# A nanobody against a leucine-rich repeat protein from Fontibacillus solani

The target is a leucine-rich repeat domain-containing protein, or possibly one domain of it: MISVHIPEGVTTIGEAAFHFCENLEYVNIPKSMMHIGRNAFDKCNRLQTITIPSDTISIGEAAFCNKGLQSIEVDENNPYYSSEDGILFNKDKTTLLAYPSQRKRPFYLVPSSVTEIADCDRMADIGQIFIPASVTKIGDDAFLGGIVMSIQTTLRIQARMGTCLIKIKPI

The starting nanobody, numbered sequentially rather than by an antibody scheme: DVQLQASGGGSVQAGGSLRLSCVASQNVNSFHYIGWYRQVPGSQRERVALILKSSTLYAGSVEGRFTISRDNAKNSIYLQMNNLKPEDSAVYYCRALKDRPYWGQGTQVTVSS

Modelled complex:
């Protein structure tokens, strides 16, 4: 088991700090952690779980976009972020920030509070996603590298896609 | 370096009110968040109320009874505690997060039946 223990008192994981740590299986995020940088755990394809402590106030874009994550948990006392069933959201669940690529479920119902699905090029292996009418923005790479079997909506959704094709089926 | 000075604790009968004050050595807007925690002997400190930017968070046990507010000109936050119950008795601490967490001194709140 390859693991990293980050000492208590460290407040920042820099941009891409663990980028391409392909054999990393476990990291301990200390309670002092305030900032997790852009792409911090990108390509950490064996990292299965991560826990975000209560003083973390920023998580950079694509920080947890890897092929190994099964679950992202957030300390319930974190005032900026939350988690539900291993999925990362902002606190009020208006933004879906990261869906773990190894979350093996046949379908996912995006909560009706959500208005935005953030970019993440590692949302692979999602079966069916049901996107409610409340969602008005889907990031350019939200479904990159994955297959979305269906998007069920009662309203027109125009997705701006960077490198991924989204198949939208009307009800 | 941040200094926080809490005051306003005291003794009150159940159903009464108290107002806590916390004066910071810096403008309240300089913090990522600031608020109140409380501790009874033998327990961990628990979050009571927090000011982020324009929003607030409350513990479920105090929601509707406590109100957190700020006065930026005085570098201060306040906790208005209404309809106090004996289970609200604790040492109350002001906490602010900037480059790291900072704690104020505790102020005792005692609610008698």
């Amino acid at each position: 088991m390859i693991s990293v223990h980050i000492p208590e008192g460290v407040t920042t994981i820099g941009e891409a700090a663990f980028h391409f740590c392909e054999n990393l299986e476990y990291v301990n995020i200390p309670k002092s952690m305030m900032h997790i940088g852009r792409n911090a755990f990108d390509k950490c394809n064996r990292l299965q779980t991560i826990t975000i402590p209560s003083d973390t106030i920023s998580i950079g874009e694509a920080a947890f976009c890897n092929k190994g994550l099964q679950s992202i948990e957030v300390d319930e006392n974190n005032p900026y972020y939350s988690s539900e069933d291993g999925i990362l959201f902002n606190k009020d669940k208006t933004t879906l920030l990261a869906y773990p690529s190894q979350r093996k479920r046949p379908f996912y119902l995006v909560p009706s509070s959500v208005t935005e699905i953030a970019d993440c090029d590692r949302m692979a292996d999602i079966g069916q996603i049901f996107i409610p009418a409340s969602v008005t923005k889907i990031g350019d790479d939200a479904f990159l590298g994955g297959i979305v079997m269906s998007i069920q909506t009662t309203l027109r959704i125009q997705a701006r896609m960077g490198t991924c094709l989204i198949k939208i089926k009307p009800i | 370096d941040v200094q926080l000075q809490a005051s306003g604790g005291g003794s009150v009968q159940a159903g009464g009110s108290l107002r806590l004050s916390c004066v910071a050595s810096q403008n309240v807007n300089s913090f990522h968040y600031i608020g109140w925690y409380r501790q009874v002997p033998g327990s961990q400190r628990e979050r009571v109320a927090l000011i982020l930017k324009s929003s607030t968070l409350y513990a479920g046990s105090v929601e509707g009874r406590f109100t957190i507010s700020r006065d930026n000109a005085k570098n201060s936050i306040y906790l208005q505690m209404n309809n106090l119950k004996p289970e609200d008795s604790a040492v109350y601490y002001c906490r602010a997060l900037k480059d790291r967490p900072y704690w104020g001194q505790g102020t005792q709140v005692t609610v008698s039946s």

The site lies in the target's loops, taking in T11, M34, S54, D55, I57, E76 to Y80, and K91. At the start, the binder's Y33, L50, L52 and L57 gather around the target's P79, while its R95 and L97 meet the target's D55. All structures and binding effects here are computed, and none is an experimental result. Each design is compared with the incumbent, the best so far.

## The loops facing P79 and D55

What happens if the binder takes L57R in CDR2 and P101L in CDR3? The pair is expected to hurt. Binder L57 rests on the target's P79, and P101 only grazes target D55. The variant has no reliable pose, so we cannot tell which mutation is responsible.

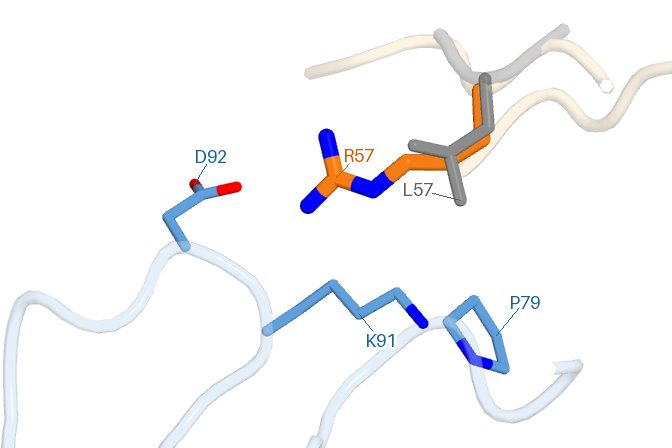
L57R near the target's P79, K91 and D92, with the old side chain gray, the new one orange and target residues blue. Here and below, any dashes link polar atoms that lie close in one sampled model; a bond that most other predictions lack is treated as absent in the text.

How about L57P with L97H in CDR3? These are expected to hurt badly, and the binder cannot be placed with confidence. Its L97 lies against the target's M34 and D55. Histidine may be too polar there, or proline may distort CDR2 as it replaces the leucine on target P79.

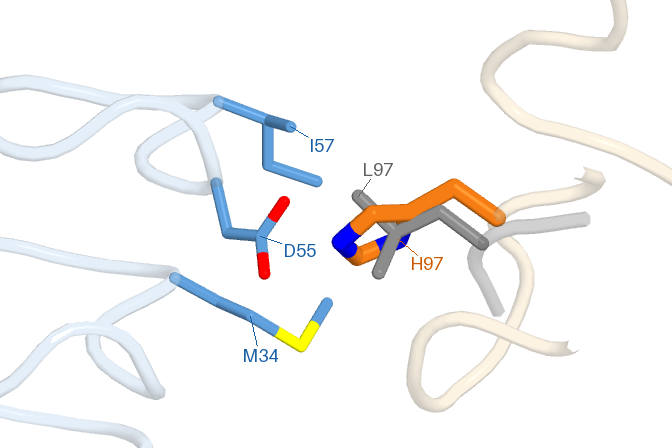
L97H beside the target's M34, D55 and I57.

Suppose we make Y33F in CDR1 and S54D in CDR2? This is expected to help, and it becomes the incumbent. Binder F33 gives up tyrosine's hydrogen bond to target D55 but still packs against target P79 and Y80, suggesting that the ring matters more than the hydroxyl. Binder position 54 makes no lasting contact either way, though it may share the credit.

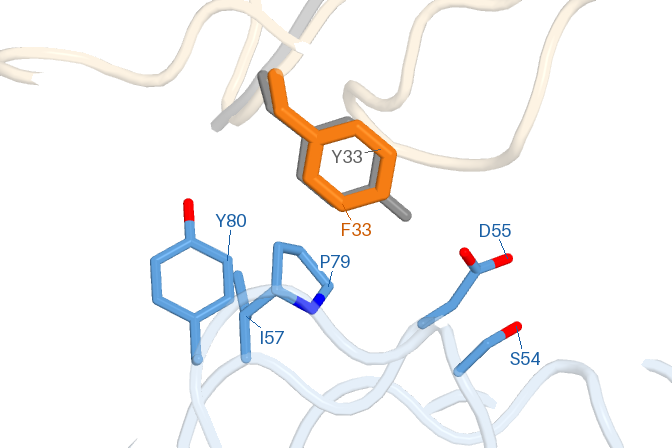
Y33F among the target's S54, D55, I57, P79 and Y80.

## CDR3 beside M34 and D55

What do D99R and R100P do together? They are expected to hurt severely, leaving no trustworthy pose. Binder D99 merely brushes the target's T11 and M34, and R100 brushes M34. Such light contacts explain little, though charge reversal beside a new proline could reshape the loop.

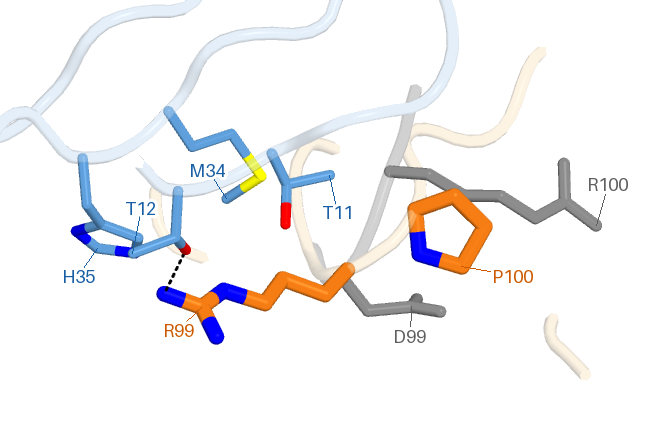
D99R and R100P near the target's T11, T12, M34 and H35.

And R95Q by itself? This is expected to hurt a great deal. Binder R95 forms a salt bridge with target D55, and with glutamine no convincing pose emerges. Glutamine is shorter and neutral, so the lost charge pairing is the likely cause.

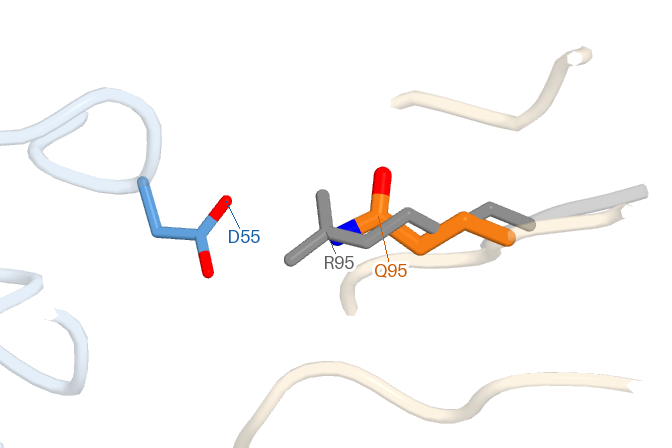
R95Q opposite the target's D55.

What follows from R100K with P101S? We should expect these to hurt heavily. The new residues skim the target's M34 and D55 just as the old ones do, but binder L52 loses its packing on target P79. The local contacts do not explain this; a change in CDR3 shape may reach across the interface.

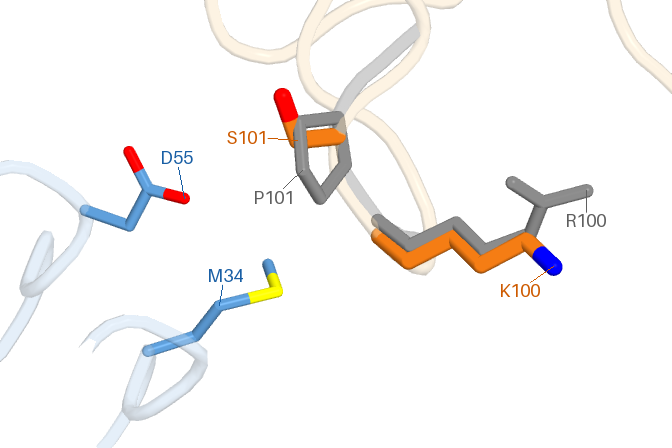
R100K and P101S near the target's M34 and D55.

Where do D99T and P101E take us? They are expected to hurt. Binder T99 keeps the faint contact with target T11 and M34, but E101 puts a negative charge near target D55, which probably repels it. Binder F33 also comes away from target Y80.

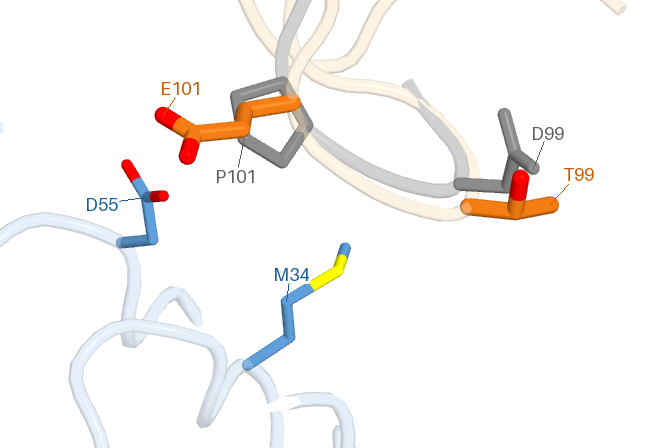
D99T and P101E with the target's M34 and D55.

## The P79 patch and its surroundings

Does L57I in the binder change anything? It is expected to make little difference, so the incumbent stays. Isoleucine packs on the target's P79 as leucine does, and the two similarly sized hydrocarbons seem interchangeable here.

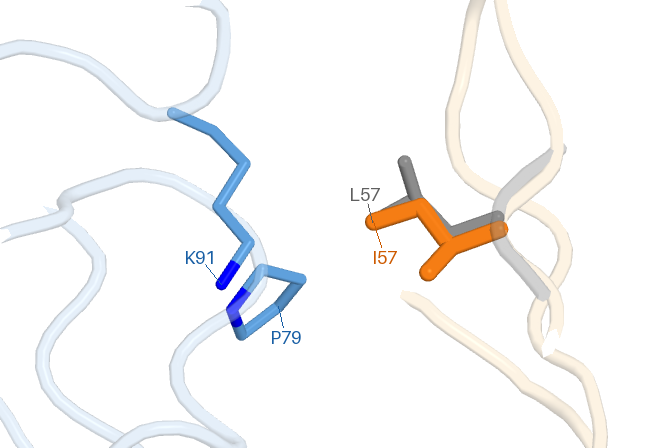
L57I near the target's P79 and K91.

What about S55G with L57V, both in CDR2? The pair is expected to help and is carried forward. Binder V57 keeps the packing on target P79, binder position 55 has no steady contact before or after, and framework R45 gains a backbone hydrogen bond to target N77. A smaller side chain and a more flexible loop may let the binder settle differently, but their contributions cannot be separated.

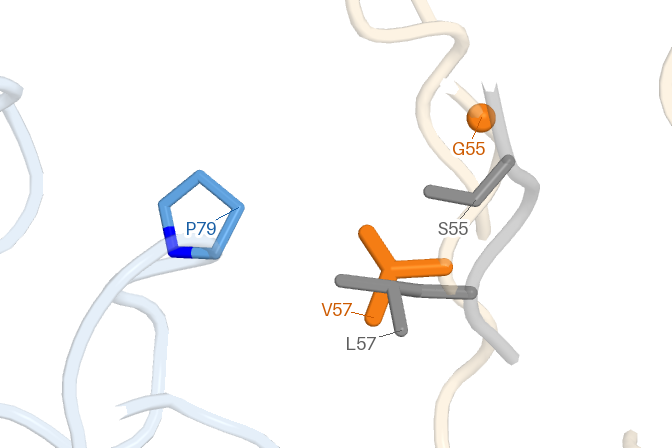
L57V and S55G with the target's P79.

How does the binder respond to V28I and F33Y in CDR1? These are expected to hurt. Its position 28 stays clear of the target. Y33 regains the hydrogen bond to target D55 but loses phenylalanine's packing on target I57. Binder R45 and R47 lose their backbone hydrogen bonds to target N77, though R47 gains a bond to that residue's backbone. Both comparisons of these rings fit a preference for phenylalanine, but neither isolates it.

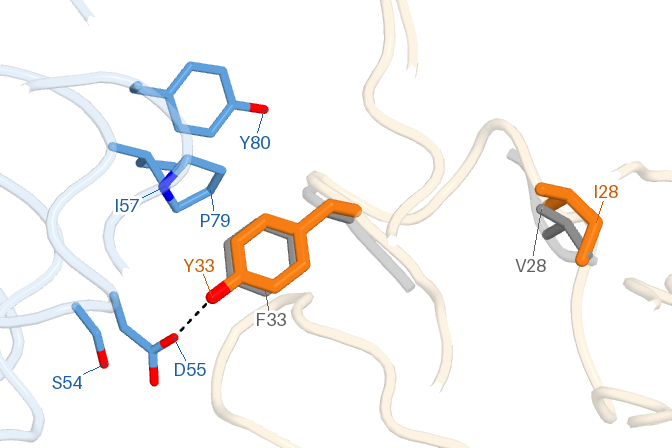
F33Y and V28I, with the target's S54, D55, I57, P79 and Y80.

What if F33M accompanies R95N? This design is expected to hurt greatly and has no dependable pose. It removes both the ring that sits on the target's I57, P79 and Y80 and the arginine that pairs with target D55. Given R95Q, losing that charge could be enough, so we learn little about methionine.

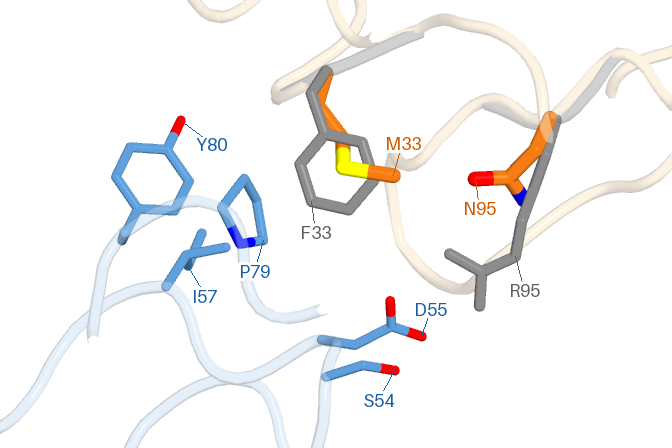
F33M and R95N laid onto the earlier design's pose, with the target's S54, D55, I57, P79 and Y80.

What does L50V in CDR2 do alone? It is expected to help, making it the new incumbent. Valine still packs on target P79, while binder R47 gains hydrogen bonds to the backbone of target E76 and N77, and binder V57 now leans on target K91. The shorter side chain plausibly lets this face fit more closely against the target loop.

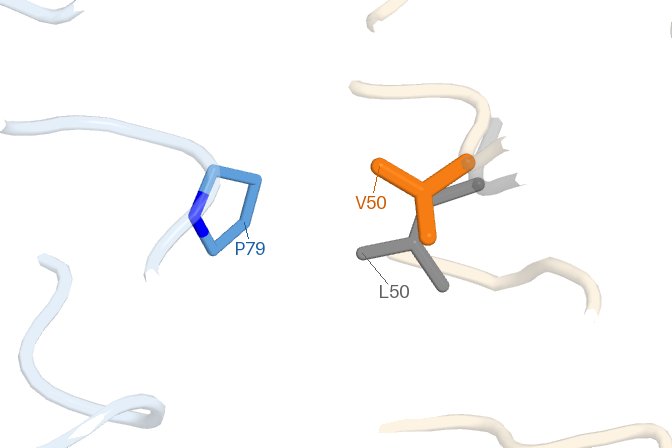
L50V against the target's P79.

And if V50L comes with V57N? Binding is expected to stay about the same, and the incumbent stands. Binder position 50 packs on target P79 either way, while binder position 57 moves from target K91 to P79. Since valine at 50 is favored on its own, asparagine may be offsetting the return to leucine.

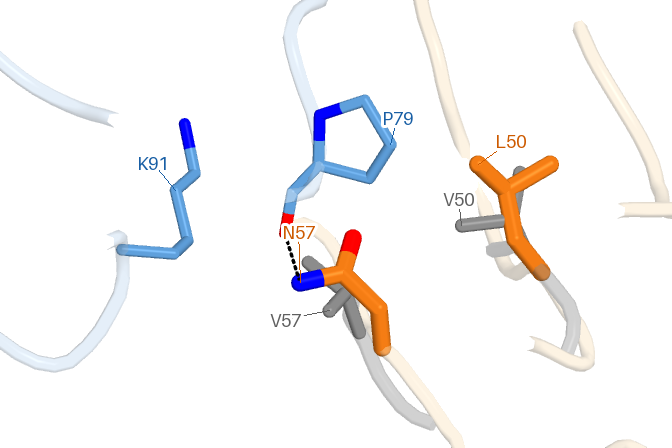
V57N and V50L near the target's P79 and K91.

## Across the site from M34 to Y80

How do K98L and P101N fare in CDR3? They are expected to hurt sharply, and the pose becomes uncertain. Binder K98 has only a glancing contact with target M34, as P101 does with target D55. Those contacts do not account for the result, but again the loop's shape may.

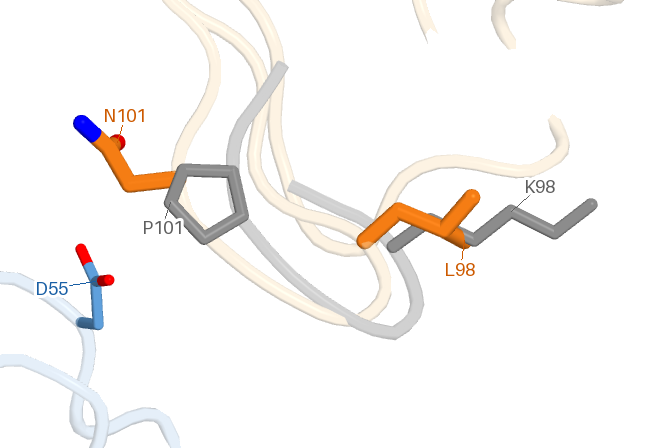
P101N and K98L with the target's D55.

What comes of L52Q in CDR2 with L97V? The pair is expected to hurt substantially, and the binder shifts. Its Q52 keeps target P79 and hydrogen-bonds to the backbone of target N77, but lets go of target Y80. Its V97 retains target M34 but no longer reaches D55. Binder F33 trades target Y80 for D55, and binder H32 loses target M34 and swaps its backbone bond to Y80 for another hydrogen bond. New polar contacts, including one from binder R47 to target S54, apparently fail to repay the lost packing.

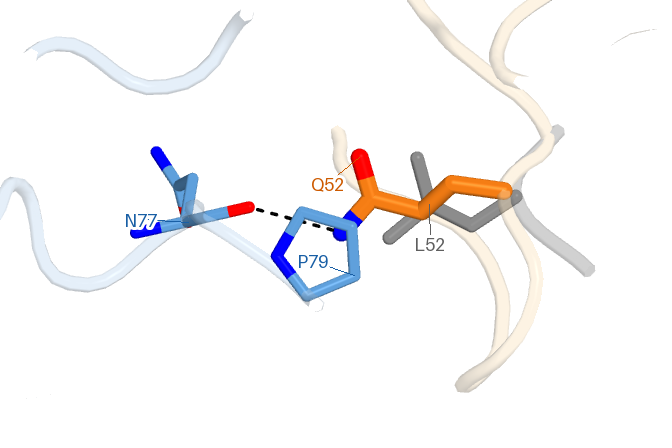
L52Q near the target's N77 and P79, with the old binder laid onto the new pose.

Suppose F33I is paired with L97Y? This is expected to hurt considerably, with no credible placement of the binder. Isoleucine may cover the target's I57, P79 and Y80 less well than a flat ring, and tyrosine may crowd the space beside target M34 and D55. Either could be at fault.

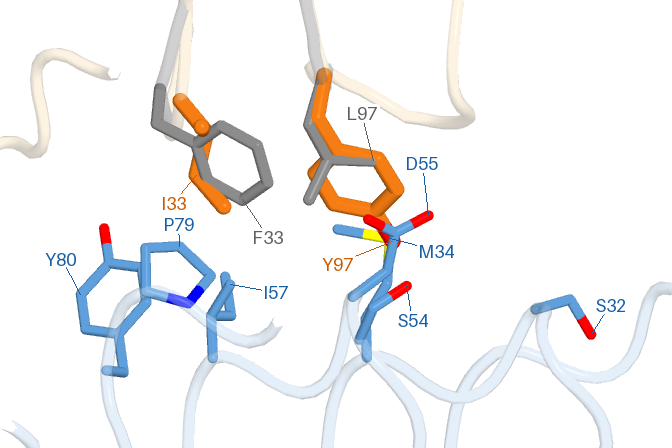
F33I and L97Y laid onto the earlier design's pose, with the target's S32, M34, S54, D55, I57, P79 and Y80.

What should we make of F33W with P101N? They are expected to hurt badly, and the pose is again unresolved. Tryptophan may be too bulky for phenylalanine's place against target I57, P79 and Y80. However, P101N, beside target D55, also appears in an earlier severe loss, so the larger ring cannot be singled out.

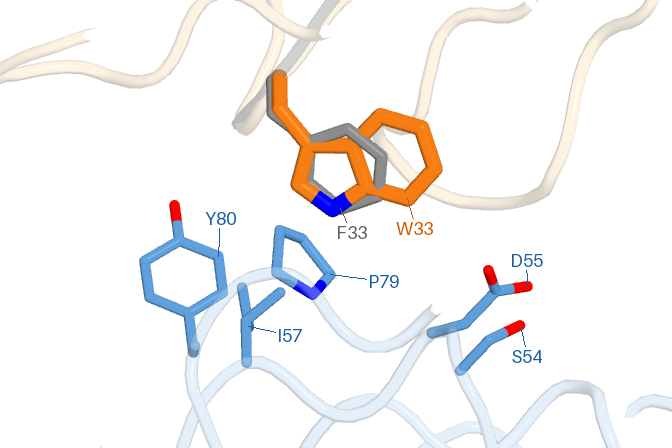
F33W among the target's S54, D55, I57, P79 and Y80.

## What the target wants

The best design carries Y33F, L50V, S54D, S55G and L57V, and is predicted to bind far better than the start, with a confidently modelled interface: DVQLQASGGGSVQAGGSLRLSCVASQNVNSFHFIGWYRQVPGSQRERVAVILKDGTVYAGSVEGRFTISRDNAKNSIYLQMNNLKPEDSAVYYCRALKDRPYWGQGTQVTVSS

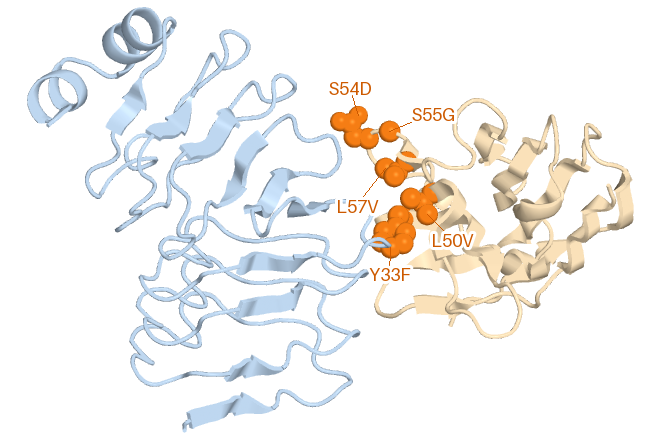
The whole final complex, with the target pale blue, the binder pale orange and side chains that differ from the start as orange spheres.

The predictions favor arginine at binder position 95 to pair with the target's D55, and leucine at 97 against target M34 and D55. Around target P79 and Y80, they favor nonpolar packing: phenylalanine at binder position 33, leucine at 52 and a compact valine at 50. Binder position 57 is more tolerant, with valine retained and isoleucine comparable to leucine. Binder H32 adds packing on target M34 and I57 and a backbone bond to Y80. Framework R45 and R47 hydrogen-bond to target N77, and R47 also to E76, although it sits near the like-charged K91.

The predictions argue against neutralizing binder position 95, placing an acid near target D55, or trading packing for extra hydrogen bonds. They also favor leaving binder residues 98 to 101 alone: these make little contact, yet every design that changes them, always through paired mutations, is expected to hurt.